Scientist: The target is the polyisoprenoid-binding protein YceI from Mucilaginibacter: MNKKYIAIILFFLTNCAFAQVKHTVTKSSITFKIRNMGINTDGNIGGLQASIQFDPANLNSSIIEATADVNTINSDNDLRDEHLKGDSFFDVAKYPKITVKSVSIKQKSGDNYIGQFNITIKARTKSVDVPFTYTVAGANASFKGTMKLKRSDFDLGGGSMVLSDDITIAIDVETSK

The starting minibinder is: MSEKEKKIEKKVKEIADFGQHAAFFLIEGKKVNLFEEFEKHKEYLKNHDHPKAENLIKGINKLIKEIKKAQ

Colleague: All structures and outcomes here are computed, not measured.

Scientist: The first trial combines A23G, F25P and N55I. Binder Ala23 grazes target Asn36 and Val162, Phe25 rests against target His83, and Asn55 hydrogen-bonds to the target's Gly38 backbone. Would binding suffer?

Colleague: Yes, predicted binding suffers badly, and no reliable pose emerges. Glycine and proline may destabilize the binder's first helix, though no single substitution can be blamed.

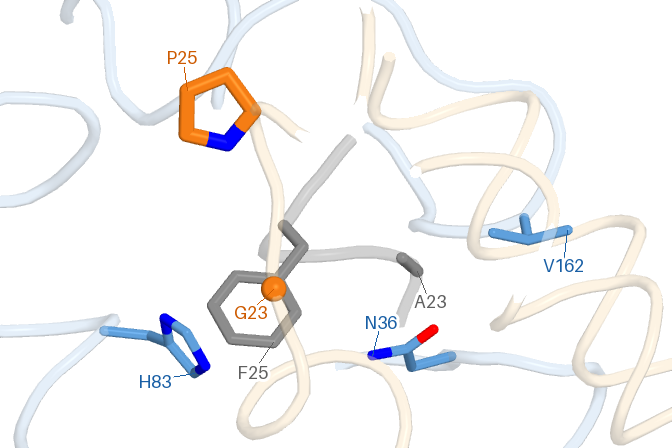
F25P and A23G laid onto the parent's pose near Asn36, His83 and Val162, with old side chains gray, new ones orange and target residues blue. Dashes in these pictures mark polar contacts in a single prediction; some don't hold up in repeat predictions, and the text doesn't count them.

Scientist: Binder Gly19 brushes target Met37. Does G19W leave affinity intact?

Colleague: No, predicted affinity drops sharply, with no credible docking. There is probably no room for tryptophan.

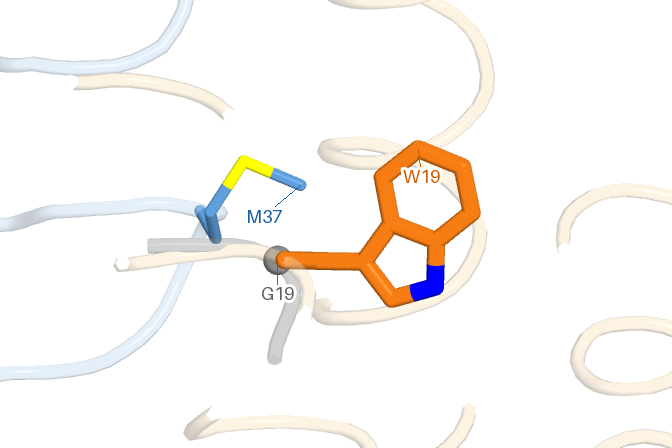
G19W beside target Met37.

Scientist: His41, in the binder's second helix, has no lasting target contact. Would you keep H41A or drop it?

Colleague: Keep it; predicted binding improves, making this the parent. Alanine makes no steady contact either, but binder His21 gains target Arg80, and Ile27 gains target Phe89 and Ser160. The effect seems indirect, perhaps through how the helices settle.

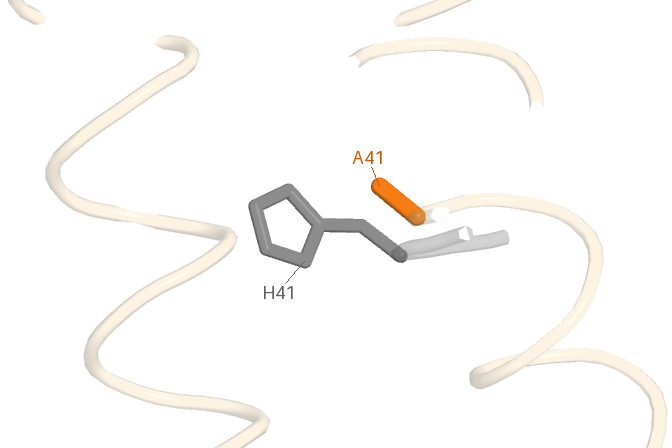
H41A, with no target residue close enough to draw.

Scientist: Binder Ile27 now nestles against target Phe89, Gly157, Ser160 and Leu163. With I27L, would binding suffer?

Colleague: Yes, in the prediction. Leucine keeps only Gly157 and adds target Ser88, while binder Gln20 loses hydrogen bonds to target Asn36 and Thr41. Isoleucine's branching likely fits these loops better.

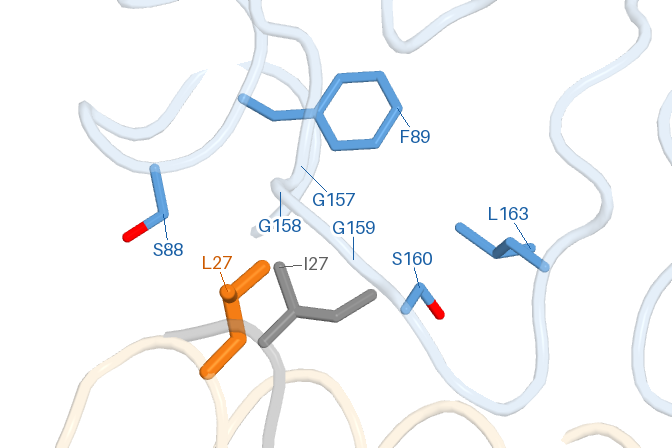
I27L among target Ser88, Phe89, Gly157, Ser160 and Leu163.

Scientist: Next come G19E, E28I and E66T. Binder Gly19 skims target Met37, while Glu28 and Glu66 hydrogen-bond to target His83 and the Met161 backbone, respectively. Is affinity intact?

Colleague: No, computed affinity falls steeply, without a dependable pose. Crowding or lost hydrogen bonds could be responsible, but the effects can't be separated.

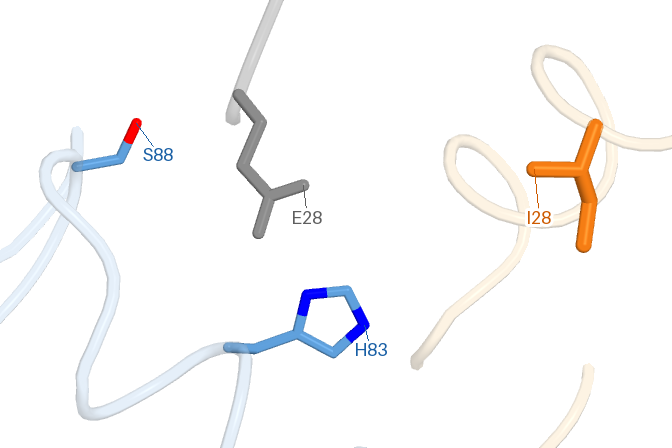
E28I laid onto the parent's pose near target His83 and Ser88.

Scientist: What about I27K, E28K and E66Y, replacing the binder's isoleucine against target Phe89 and Leu163 and those same hydrogen-bonding glutamates? Keep or drop?

Colleague: Drop it; predicted binding is far weaker, and no convincing complex forms. Putting charge in a nonpolar patch and removing both glutamates are plausible causes.

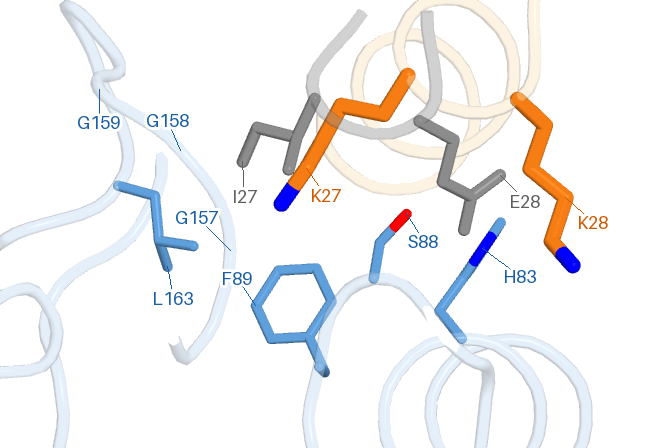
I27K and E28K laid onto the parent's pose near target His83, Phe89 and Leu163.

Scientist: If E28N alone replaced the binder glutamate bonded to target His83, would binding suffer?

Colleague: Yes, heavily in the model, which finds no trustworthy pose. Asparagine is shorter and neutral, so glutamate's reach or charge probably matters. Losing it could also account for the previous two results.

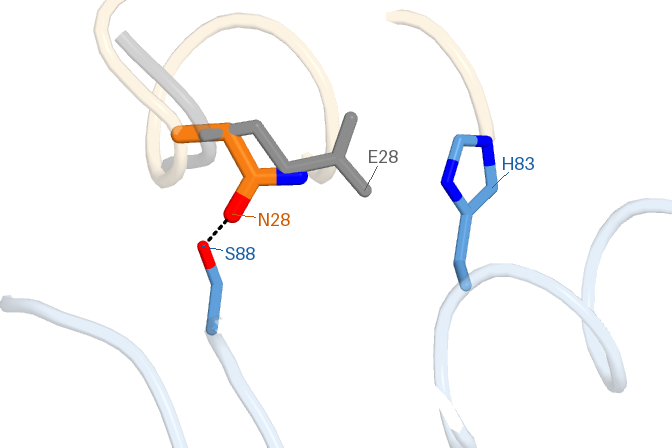
E28N near target His83 and Ser88.

Scientist: Binder His21 lies against target Leu79 and Arg80. Does H21F preserve affinity?

Colleague: No, predicted affinity plunges and the pose becomes uncertain. Phenylalanine may be too bulky or too nonpolar here.

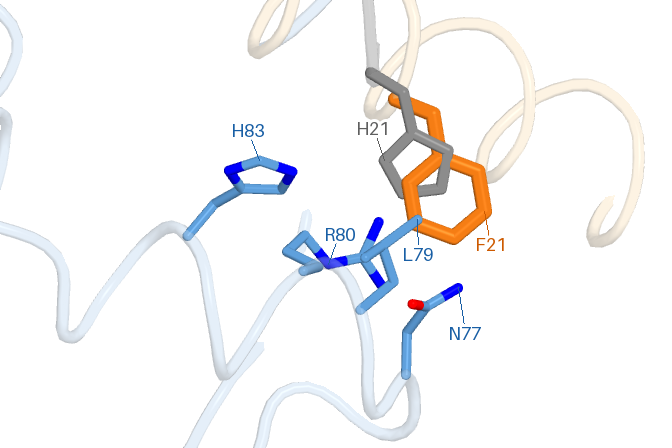
H21F near target Asn77, Leu79, Arg80 and His83.

Scientist: Now I27G, G59T and I60M. Binder Ile27 fills the patch by target Phe89 and Leu163. In the third helix, Gly59 grazes target Met37 and Val162, and Ile60 grazes Met37. Would you keep this variant?

Colleague: Drop it; modelled binding suffers greatly. The binder shifts, and its Gly27 has no steady contact. Thr59 leans on target Met37, which Met60 only brushes. Losing isoleucine's bulk is a likely contributor, though it isn't isolated.

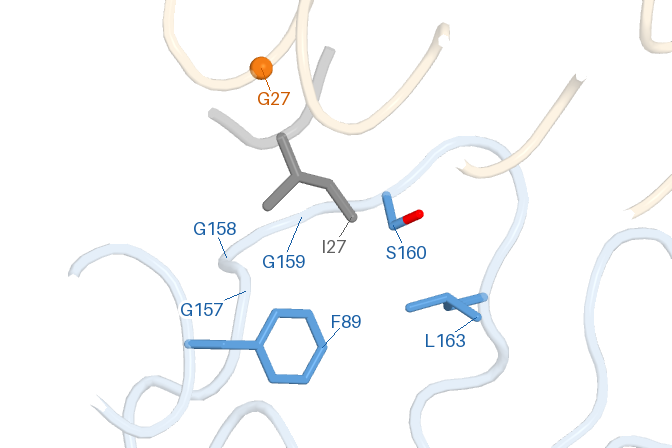
I27G near target Phe89, Gly157, Ser160 and Leu163.

Scientist: Back at binder His21, against target Leu79 and Arg80, would H21N hurt binding?

Colleague: No, predicted binding actually improves, and this becomes the parent. Asparagine keeps both contacts and hydrogen-bonds to target Asn77 and the Arg80 backbone. Binder Asp17 also gains a bond to Asn77. A compact polar group apparently suits this site better than either ring.

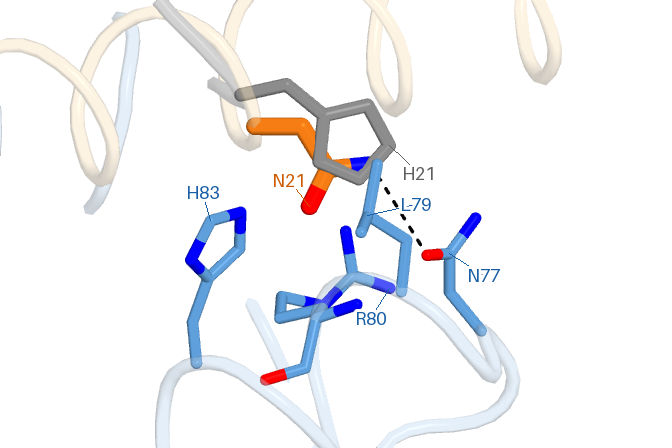
H21N near target Asn77, Leu79, Arg80 and His83.

Scientist: Binder Phe24 sits among target Arg80, His83, Leu84, Phe89 and Leu163. Does affinity survive F24R?

Colleague: No, computed affinity collapses, with no reliable docking. Arginine would presumably bury a positive charge in a largely hydrophobic pocket, beside the target's own Arg80.

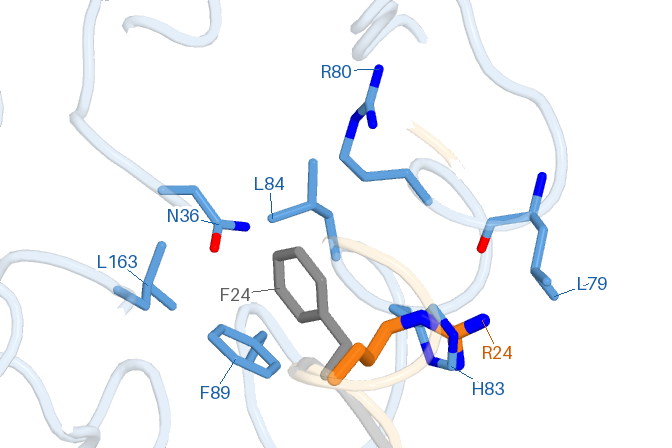
F24R laid onto the parent's pose near target Arg80, His83, Leu84, Phe89 and Leu163.

Scientist: Consider A23S, F24L and F25E. Binder Ala23 skims target Asn36 and Val162, Phe24 occupies that pocket, and Phe25 touches target Leu79 and His83. Keep or drop?

Colleague: Keep it; predicted binding improves, giving a new parent. Ser23 hydrogen-bonds to target Asn36, Leu24 retains target Arg80, His83 and Phe89, and Glu25 still touches His83. Binder Glu28 also reaches Phe89. The new bond may help while leucine keeps the pocket nonpolar, but the credit belongs to the set.

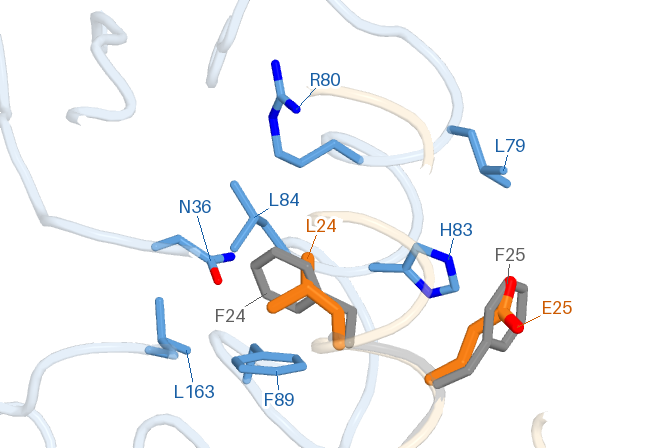
F24L and F25E near target Leu79, Arg80, His83 and Phe89.

Scientist: Leu63, in the binder's third helix, contacts target Met37 and Val162. Would binding suffer with L63H?

Colleague: Yes, it is predicted to weaken. Histidine touches the same residues, but its polar ring is probably a poorer match for their hydrophobic side chains.

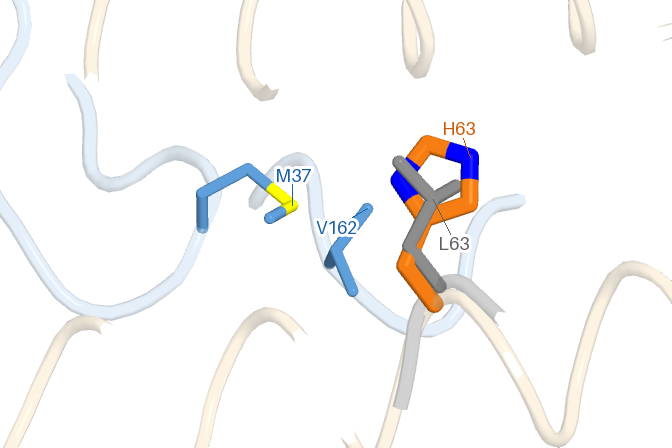
L63H beside target Met37 and Val162.

Scientist: Binder Asn55 rests against target Gly38 in this parent. Does N55V leave affinity intact?

Colleague: Yes, predicted affinity is about the same, so the parent stays. Valine keeps Gly38 and adds target Ile39, while binder Gln20 and Leu63 lose target Met37, and Lys13 loses its bond to the target's Asp76 backbone. Gains and losses may cancel.

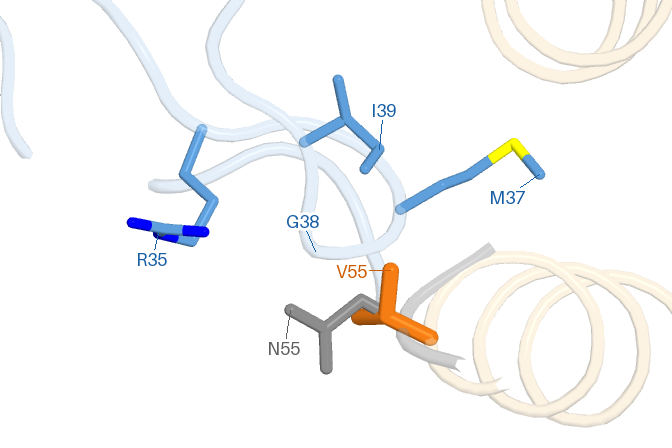
N55V near target Arg35, Met37, Gly38 and Ile39.

Scientist: Binder Ser23 hydrogen-bonds to target Asn36. Would you keep S23R?

Colleague: Drop it; predicted binding suffers. Arginine gives up Asn36, instead bonding to target Ser160 and touching Val162 and Leu163. Binder Lys13 loses its salt bridge to target Asp76, and Asp17 its bond to target Asn77. The long side chain may nudge the helix away from those partners.

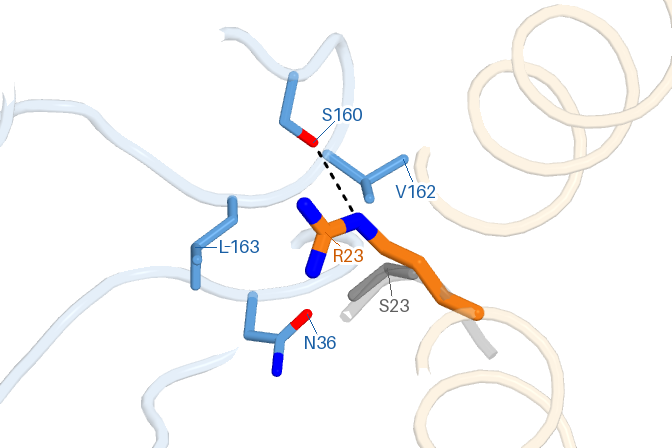
S23R near target Asn36, Ser160, Val162 and Leu163.

Scientist: Which design is best overall?

Colleague: The one carrying H21N, A23S, F24L, F25E and H41A. It has a confidently modelled interface and is predicted to bind far better than the start: MSEKEKKIEKKVKEIADFGQNASLELIEGKKVNLFEEFEKAKEYLKNHDHPKAENLIKGINKLIKEIKKAQ

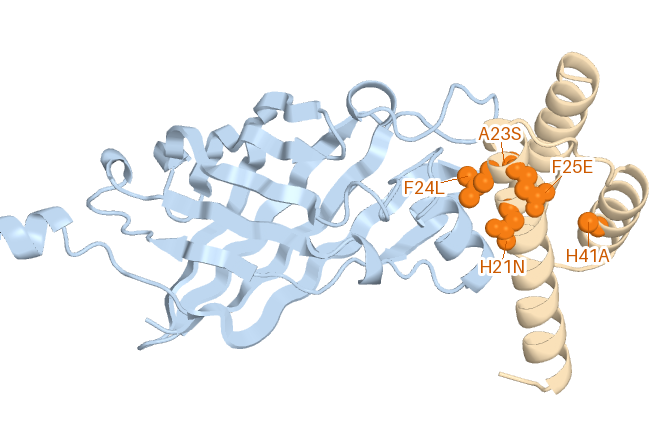
The final complex, with the target pale blue, the binder pale orange and side chains that differ from the start as orange spheres.

Scientist: So what does this target want from a binder?

Colleague: The predictions favor a first helix that combines polar anchors with a hydrophobic patch. Binder Lys13 and Asp17 form salt bridges with target Asp76 and Arg80, Gln20 bonds to target Asn36, Thr41 and Arg80, and a compact Asn21 bonds to target Asn77. Position 23 does better with serine, facing target Asn36, than with arginine. Nonpolar Leu24 and Ile27 cover target Phe89, and Glu28 reaches target His83. From the third helix, hydrophobic Leu63 meets target Met37 and Val162, Glu66 bonds to the target's Met161 backbone, and position 55 accepts asparagine or valine.

The predictions argue against tryptophan at binder position 19, phenylalanine at 21, arginine at 24, leucine at 27, asparagine at 28 and histidine at 63. Proline or added glycine in the first helix also looks risky, though those appear only in combinations.